# Nanobody swaps against a phosphate ABC transporter substrate-binding protein

The target was a phosphate ABC transporter substrate-binding protein from Gammaproteobacteria.

Target sequence: MVTASQTVMAEPDPEELVLVVNPASGITSLQRTEVINLYMGRFRQLPSGTTALPIDLYDARPEFYRLLANKTLSEINSYWARLVFSGRASPPRQAQDAAEVLDIVSNNKGAIGYLRRKDLNDTVQVAANLAVWATEQTAQLEP

Starting nanobody, numbered sequentially rather than by an antibody scheme: DVQLVESGGGLVQPGGSLRLSCAASESISNLGNMAWYRQGPGEQRELVAVIFSNGELLYADSVKGRFTISRDNAKNMVYLLMSNLRPEDTAVYYCNRLFYKPWGQGTQVTVSS

The two are predicted to dock like this:
Amino acid sequence: MVTASQTVMAEPDPEELVLVVNPASGITSLQRTEVINLYMGRFRQLPSGTTALPIDLYDARPEFYRLLANKTLSEINSYWARLVFSGRASPPRQAQDAAEVLDIVSNNKGAIGYLRRKDLNDTVQVAANLAVWATEQTAQLEP
Amino acid sequence: DVQLVESGGGLVQPGGSLRLSCAASESISNLGNMAWYRQGPGEQRELVAVIFSNGELLYADSVKGRFTISRDNAKNMVYLLMSNLRPEDTAVYYCNRLFYKPWGQGTQVTVSS
């Protein structure tokens, strides 16, 4: 018998990834599948109707896509190479560090990004905790 | 930081061939997917060819059948063999890890009669 409970974590892990949105977006939470579709270019708008601007954090990209979609960075880059060649979409904008993520997200109503909890501040709104997705281990993108 | 140095460009007549080389400062097998890009006069940089870590190849439609990307992991080299060159292939060619920054200086290819 395996329990799905996350009762072990008494305090937030400062290294865990959190998804952030602009405080004025009207979004307080996003489902994993919504985030998948936004970051894979399938949805061009946030649920609020605002045009989405997905942001990748350079050094956290591998962990993010593993948690989000159980994909290696190689698989994600292969996916995007095909879409770029077909002219269908552009990959997420890459930020170099957490400060850049905070700057873009706090200044763009449609921006969605991620960063480590330790780098979080009050200029952005948390919309998801990726650690919860690690324990759910239920969804994969169709190959 | 990984350094990537492009070479092998030059002036060539239409229909000619060139082989571009990309030398890496560290093992290419650890760099994953490698790509060639190009930027023509007054144009944005565009993706031309990709060699994925699993060996799969992908090309822009404009170069399919004329260009071949390859890698030699033992020599830390990525190549672009260009044949049947056309004036519109004139550009600075850049080698990089797929979707990574920063850029090297590139190598100029000029196709002119």
């Amino acid at each position: 018998m395996v329990t799905a409970s996350q009762t072990v974590m008494a305090e937030p892990d400062p290294e865990e990834l959190v998804l952030v949105v602009n405080p004025a977006s009207g979004i307080t939470s996003l489902q994993r599948t919504e985030v998948i579709n936004l970051y894979m270019g399938r949805f061009r708008q946030l649920p609020s109707g605002t045009t989405a601007l997905p942001i990748d954090l350079y050094d956290a990209r591998p962990e993010f896509y593993r948690l989000l979609a159980n994909k290696t960075l190689s698989e994600i880059n292969s996916y995007w190479a095909r879409l770029v060649f077909s002219g269908r979409a552009s990959p997420p904008r890459q930020a170099q560090d957490a400060a850049e993520v905070l700057d873009i997200v706090s200044n763009n109503k449609g921006a969605i990004g991620y960063l480590r909890r330790k780098d979080l501040n009050d200029t952005v709104q948390v919309a998801a905790n990726l650690a919860v997705w690690a324990t759910e281990q239920t969804a994969q993108l169709e190959p | 930081d990984v350094q990537l140095v492009e070479s092998g460009g030059g002036l060539v007549q239409p229909g000619g061939s060139l082989r571009l080389s990309c030398a890496a400062s560290e093992s290419i097998s650890n760099l994953g997917n490698m790509a060639w890009y190009r930027q023509g006069p007054g144009e944005q940089r565009e993706l031309v060819a990709v060699i994925f870590s699993n060996g799969e190849l992908l090309y822009a439609d404009s170069v399919k059948g004329r260009f071949t990307i390859s890698r030699d992991n033992a020599k830390n080299m990525v190549y672009l063999l260009m044949s049947n060159l056309r004036p519109e292939d004139t550009a600075v060619y850049y080698c990089n890890r797929l979707f990574y920054k920063p850029w090297g200086q590139g190598t100029q290819v000029t196709v002119s009669s």

All structures and binding outcomes here were computed, and none was measured experimentally.

## The CDR loops and the target's helical face

The first candidate combined E56L and Y100H. The binder's Glu56, in CDR2, had formed a salt bridge with target Arg82, and its Tyr100, in CDR3, had rested against target Tyr58. The pair led to a loss of predicted affinity relative to the starting design. No reliable binding mode emerged, and either the lost charge or the smaller ring could have been responsible.

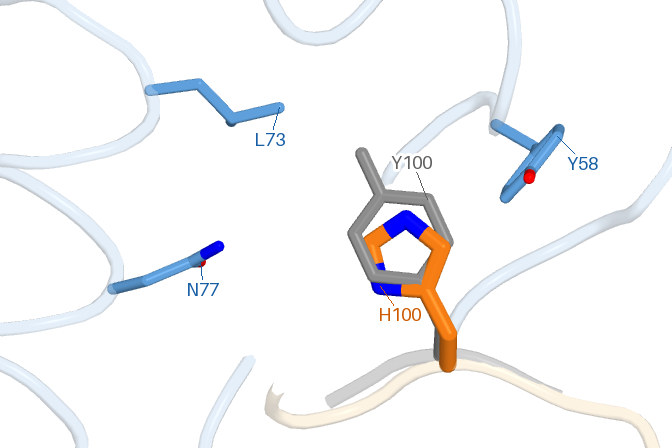
Y100H near target Tyr58, Leu73 and Asn77, overlaid on the earlier pose, with the old side chain gray, the new one orange and target residues blue. The close-ups each come from a single predicted structure, whose polar contacts are dashed; the text follows the consensus of the predictions, so the two can differ.

N33T and V50Y replaced a CDR1 asparagine hydrogen-bonded to target Ser74 and a CDR2 valine touching target Phe85. Carrying both, the binder was predicted to bind worse than the running best, still the starting design. Its placement was uncertain. Tyrosine may have crowded Phe85, but neither swap was tested alone.

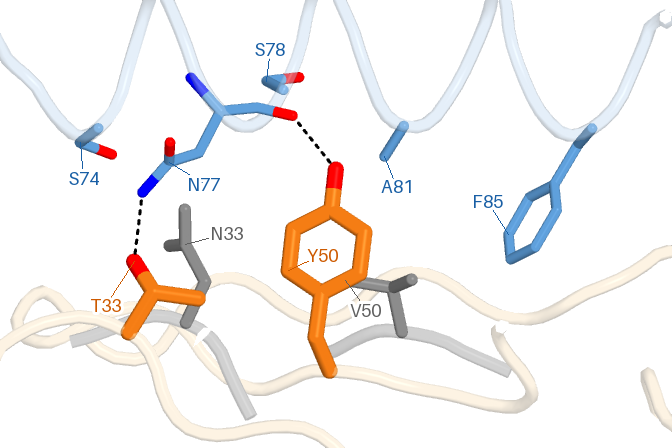
N33T and V50Y near target Ser74, Asn77 and Phe85.

N33D changed only the asparagine bonded to target Ser74. The bottom line was greatly improved predicted binding, and this became the running best. Asp33 hydrogen-bonded to target Asn77, while binder Leu47, Phe52 and Arg97 gained contacts with target Val84, Asn77 and Tyr58, respectively. Phe52 left target Ala81, and the backbone of binder Phe99 lost its bond to target Gln94. A charged hydrogen-bond acceptor of similar size may have seated the binder better along the helix.

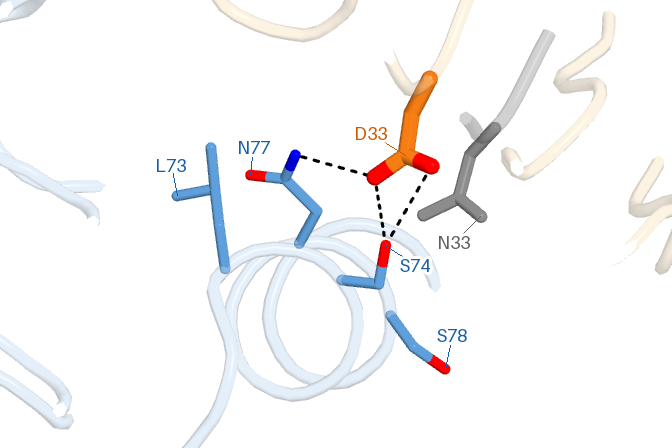
N33D beside target Ser74, Asn77 and Ser78.

F99A removed the CDR3 ring that lay against target Asn77, Trp80, Ala81, Val84 and Pro91. This variant was modelled as a much weaker binder than the running best. It had no dependable pose, probably because a methyl group could not cover that largely nonpolar patch.

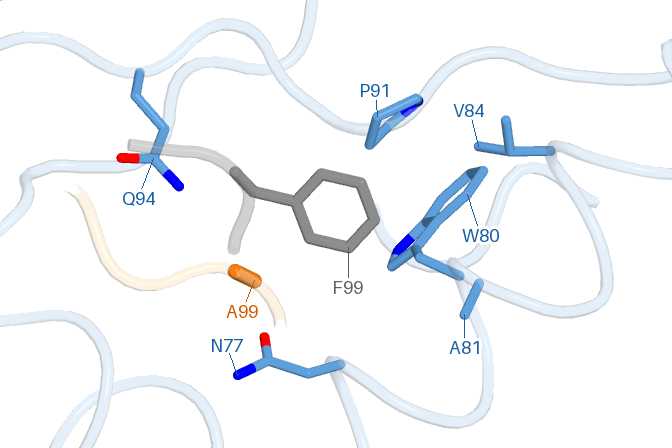
F99A among target Trp80, Ala81, Val84 and Pro91.

F52Y and Y59W came together in CDR2, where Phe52 had contacted target Asn77 and Ser78, and Tyr59 had grazed target Phe85. When binding was computed, the result was a large loss relative to the running best. The complex was poorly defined. Both swaps added bulk, and either might have disturbed the fit.

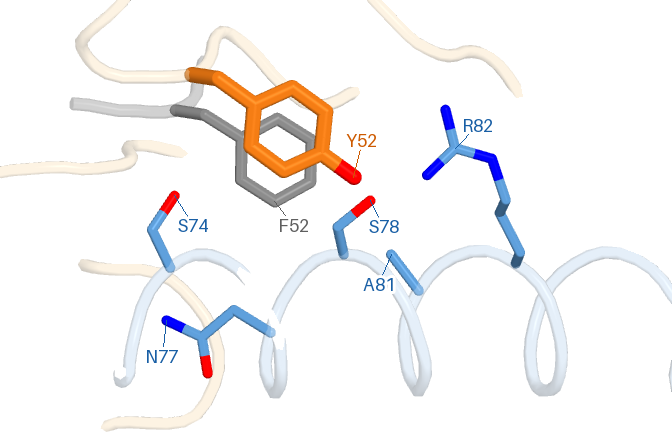
F52Y near target Asn77, Ser78 and Ala81.

D33Q put a longer, neutral side chain in place of the aspartate bonded to target Asn77. In the modelled complex, this was a strongly affinity-reducing change. Gln33 hydrogen-bonded to target Ser74, Asn77 and Ser78, but binder Ser53 lost its bond to Ser74, Arg97 its contact with target Tyr58, and Lys101 its salt bridge to target Glu100. The local bonds apparently came at the expense of the wider interface.

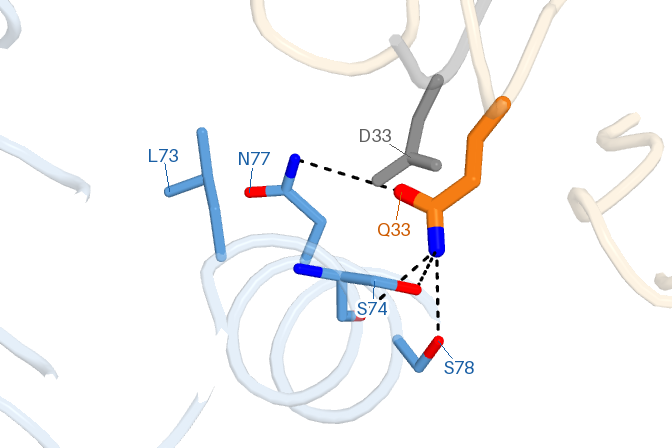
D33Q beside target Ser74, Asn77 and Ser78.

## CDR3 and the neighboring loops

F99Y added a hydroxyl to the binder ring lying by target Trp80, Ala81 and Val84. Predicted affinity fell sharply. Tyr99 kept target Asn77, Trp80 and Pro91 and made a backbone bond to Gln94, but lost Ala81 and Val84. Binder Leu47, Ser53 and Arg97 also lost contacts, suggesting that accommodating the polar tip shifted the binder.

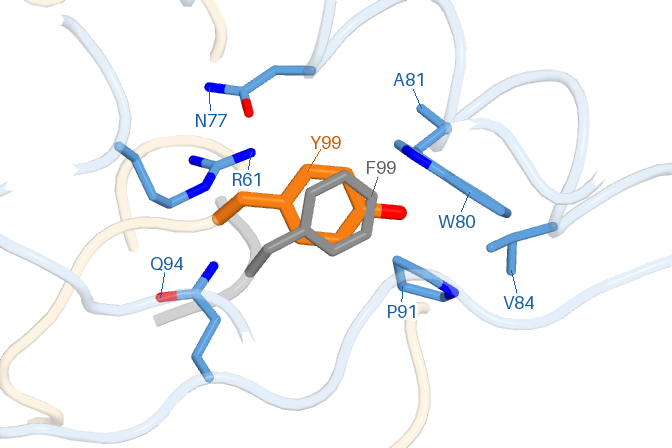
F99Y among target Asn77, Trp80, Pro91 and Gln94.

The next candidate paired Y59K, at the tyrosine grazing target Phe85, with P102H, at a CDR3 proline touching target Gln96. With these swaps, the binder was expected to bind better than the running best, and both were carried forward. Lys59 still only brushed Phe85, whereas His102 kept the Gln96 contact and added a hydrogen bond. The backbone of binder Leu98 bonded to target Tyr58, and Phe99 left target Val84. Histidine's polar ring offered a plausible explanation, although the swaps were never separated.

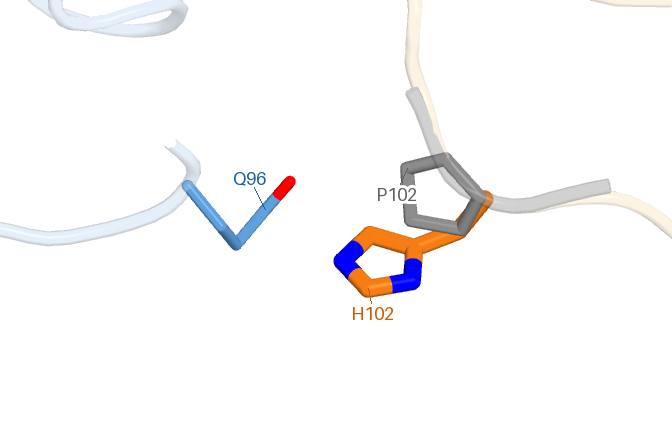
P102H beside target Gln96.

K59I and F99S altered the binder lysine at the edge of target Phe85 and the ring against target Asn77, Trp80, Ala81 and Pro91. The upshot was far poorer predicted binding. No convincing pose was found. Losing the ring was the likelier cause, given the result for F99A alone.

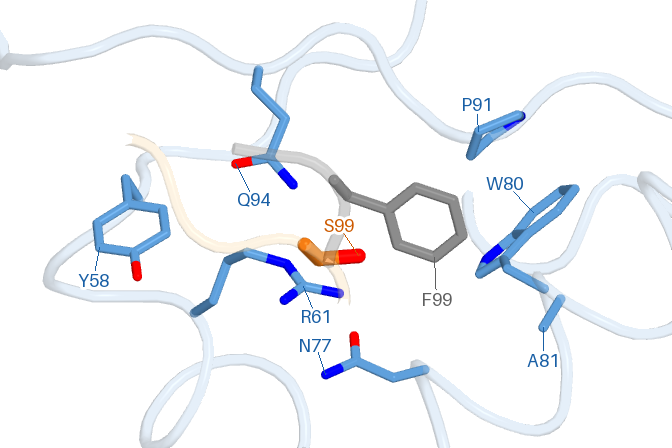
F99S among target Asn77, Trp80, Ala81 and Pro91.

L98D and Y100Q both fell in CDR3. Leu98 had touched target Asn77 and bonded through its backbone to target Tyr58, which Tyr100 also contacted. The variant was predicted to be a far weaker binder than the running best. It could not be placed reliably, perhaps because the polar replacements offered too little hydrophobic surface.

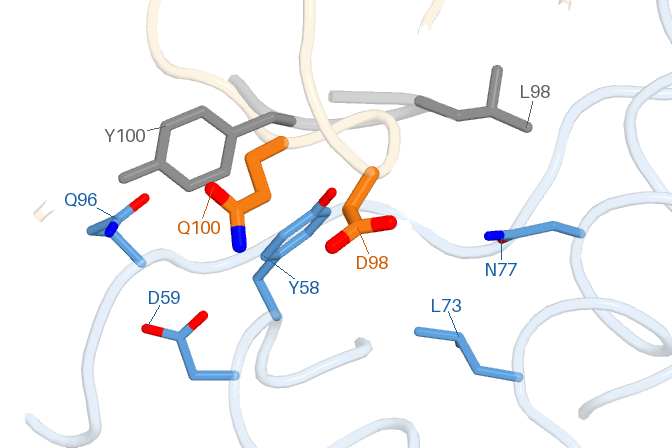
L98D and Y100Q overlaid on the earlier pose, near target Tyr58, Asp59 and Asn77.

D33N restored the original amide where the binder's aspartate now hydrogen-bonded to target Ser74 and Asn77. Computed binding showed a large loss against the running best. Asn33 only skimmed the helix. Binder Lys101 gained a contact with target Tyr58 but lost its salt bridge, Phe52 left target Asn77, and Leu98 lost its backbone bond. Since the two side chains are nearly the same shape, this pointed to the carboxylate itself.

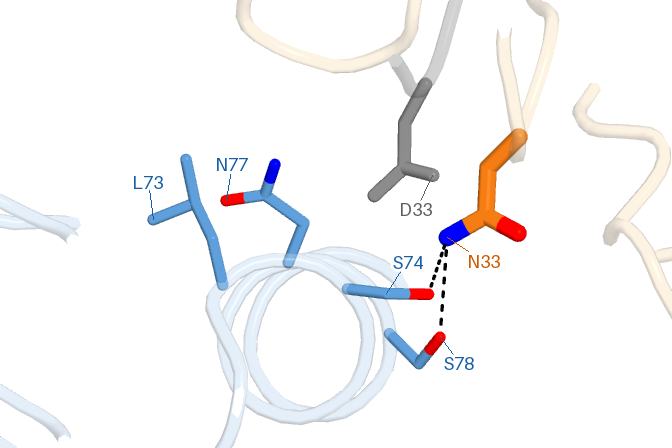
D33N beside target Ser74, Asn77 and Ser78.

L98H exchanged just the binder leucine that met target Asn77 and Tyr58. For the predicted complex, it was a severely affinity-reducing swap. The binding mode was unresolved. As with aspartate earlier, a polar group may have suited this position less than an aliphatic one.

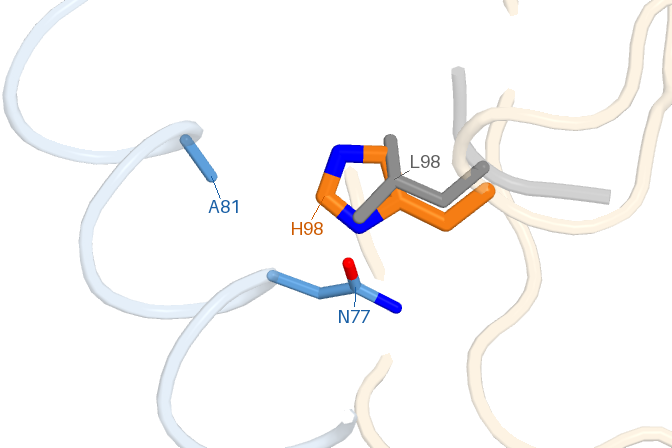
L98H near target Asn77 and Ala81.

F99M placed a flexible, nonpolar chain where the binder's ring met target Asn77, Trp80, Ala81 and Pro91. It brought a steep drop in predicted affinity. No trustworthy pose emerged, suggesting that hydrophobicity without a flat, rigid ring was insufficient.

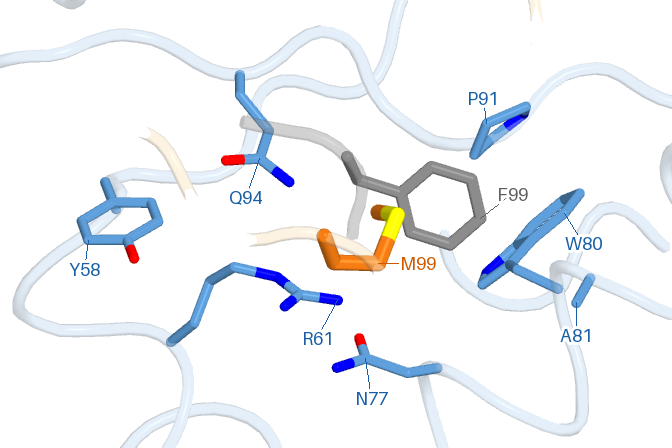
F99M among target Asn77, Trp80, Ala81 and Pro91.

## Along the helix from target Ser74 to Phe85

S53G and L58M changed CDR2, where Ser53 had hydrogen-bonded to target Ser74 and Leu58 had nestled against target Ala81, Arg82 and Phe85. Carrying them, the binder was modelled to bind worse than the running best. Met58 kept leucine's partners, while Gly53 made no lasting contact. Binder Phe99 regained target Val84, but Leu98 lost its bond to target Tyr58. The missing serine hydroxyl was a plausible cause, though methionine could have contributed.

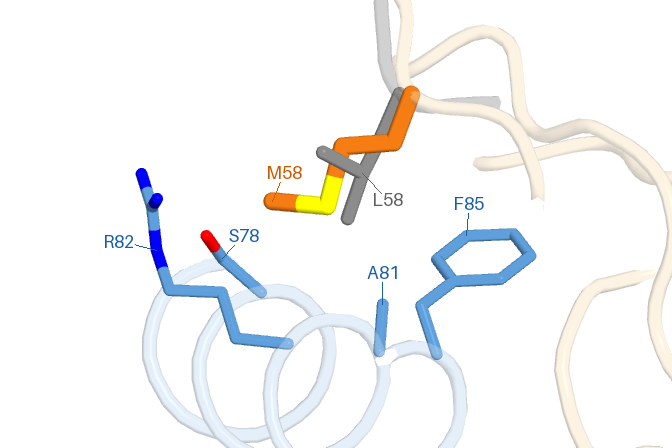
L58M against target Ala81, Arg82 and Phe85.

L58W enlarged that same binder leucine beside target Ala81, Arg82 and Phe85. The verdict was much poorer computed binding. The pose became uncertain, possibly because the indole was too bulky to sit against the helix.

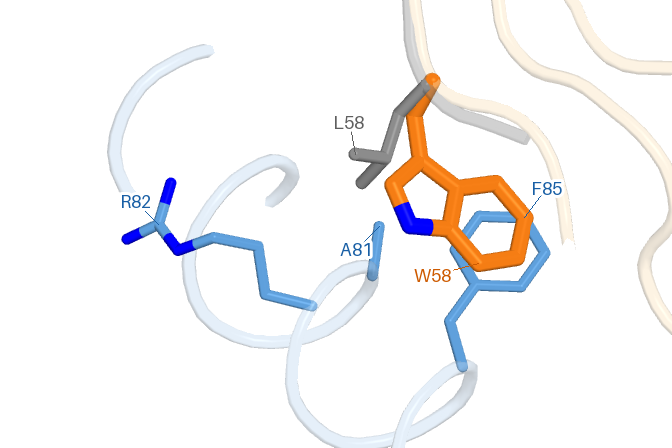
L58W overlaid on the earlier pose, near target Ala81, Arg82 and Phe85.

D33L and Y100L substituted leucine for the aspartate bonded to target Ser74 and Asn77 and for the tyrosine against target Tyr58. This candidate was expected to be a much weaker binder than the running best. It lacked a credible pose. Leucine's side chain cannot hydrogen-bond as Asp33 did, which probably mattered, but the share due to Y100L remained unknown.

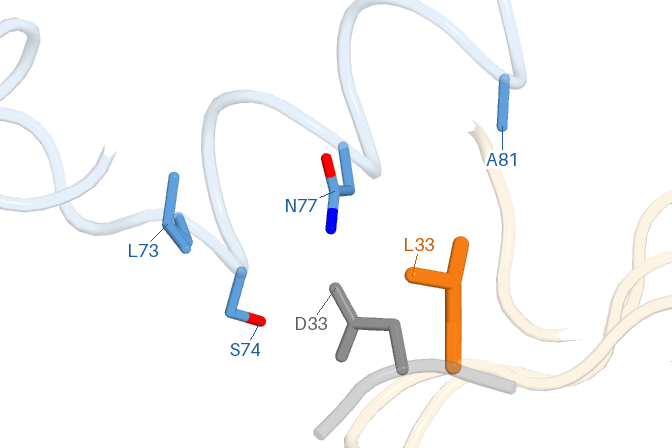
D33L near target Leu73, Ser74 and Asn77.

F99T introduced a small, branched side chain for the binder ring against target Asn77, Trp80, Ala81 and Pro91. The binding prediction was a large loss relative to the running best. No well-defined complex resulted, and threonine was probably too short and polar to cover the patch.

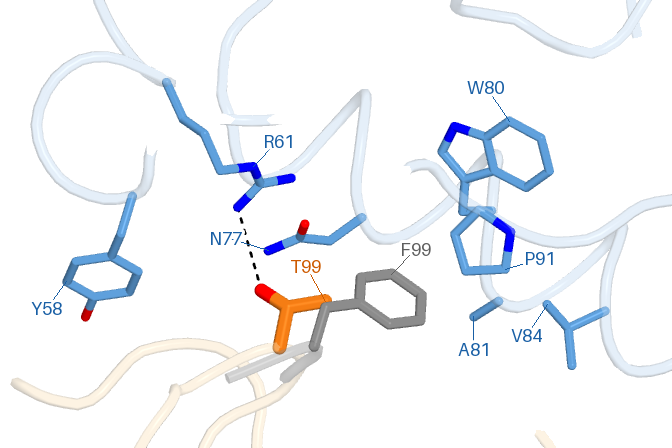
F99T among target Asn77, Trp80, Ala81 and Pro91.

## The whole interface

The best design overall carried N33D, Y59K and P102H. It had a confidently modelled interface and was predicted to bind far better than the starting nanobody.

Final sequence: DVQLVESGGGLVQPGGSLRLSCAASESISNLGDMAWYRQGPGEQRELVAVIFSNGELLKADSVKGRFTISRDNAKNMVYLLMSNLRPEDTAVYYCNRLFYKHWGQGTQVTVSS

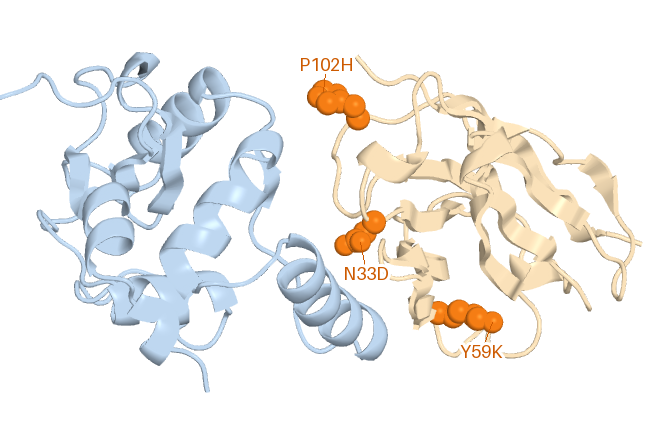
The final complex, with the target pale blue, the binder pale orange and side chains that differ from the start as orange spheres.

The predictions most clearly favored a short, negatively charged aspartate at binder position 33, facing target Ser74 and Asn77, and phenylalanine at 99, against the patch around target Trp80. They also favored leucine at binder positions 58 and 98. Histidine at 102, bonded to target Gln96, was favored together with lysine at 59.

Binder Leu47, Val50 and Ala60 supplied nonpolar contact with target Phe85, while Phe52 and Ser53 met the helix farther along. Binder Arg97 and Tyr100 touched target Tyr58, and Arg97 and Lys101 formed salt bridges with target Asp59 and Glu100, respectively. None of these was swapped alone, so their individual requirements stayed open.

The predictions argued against neutral residues at binder position 33, a bulky ring at 58, polar side chains at 98, and every replacement tried at 99, even tyrosine. They also disfavored gaining local hydrogen bonds at the cost of contacts across the other loops.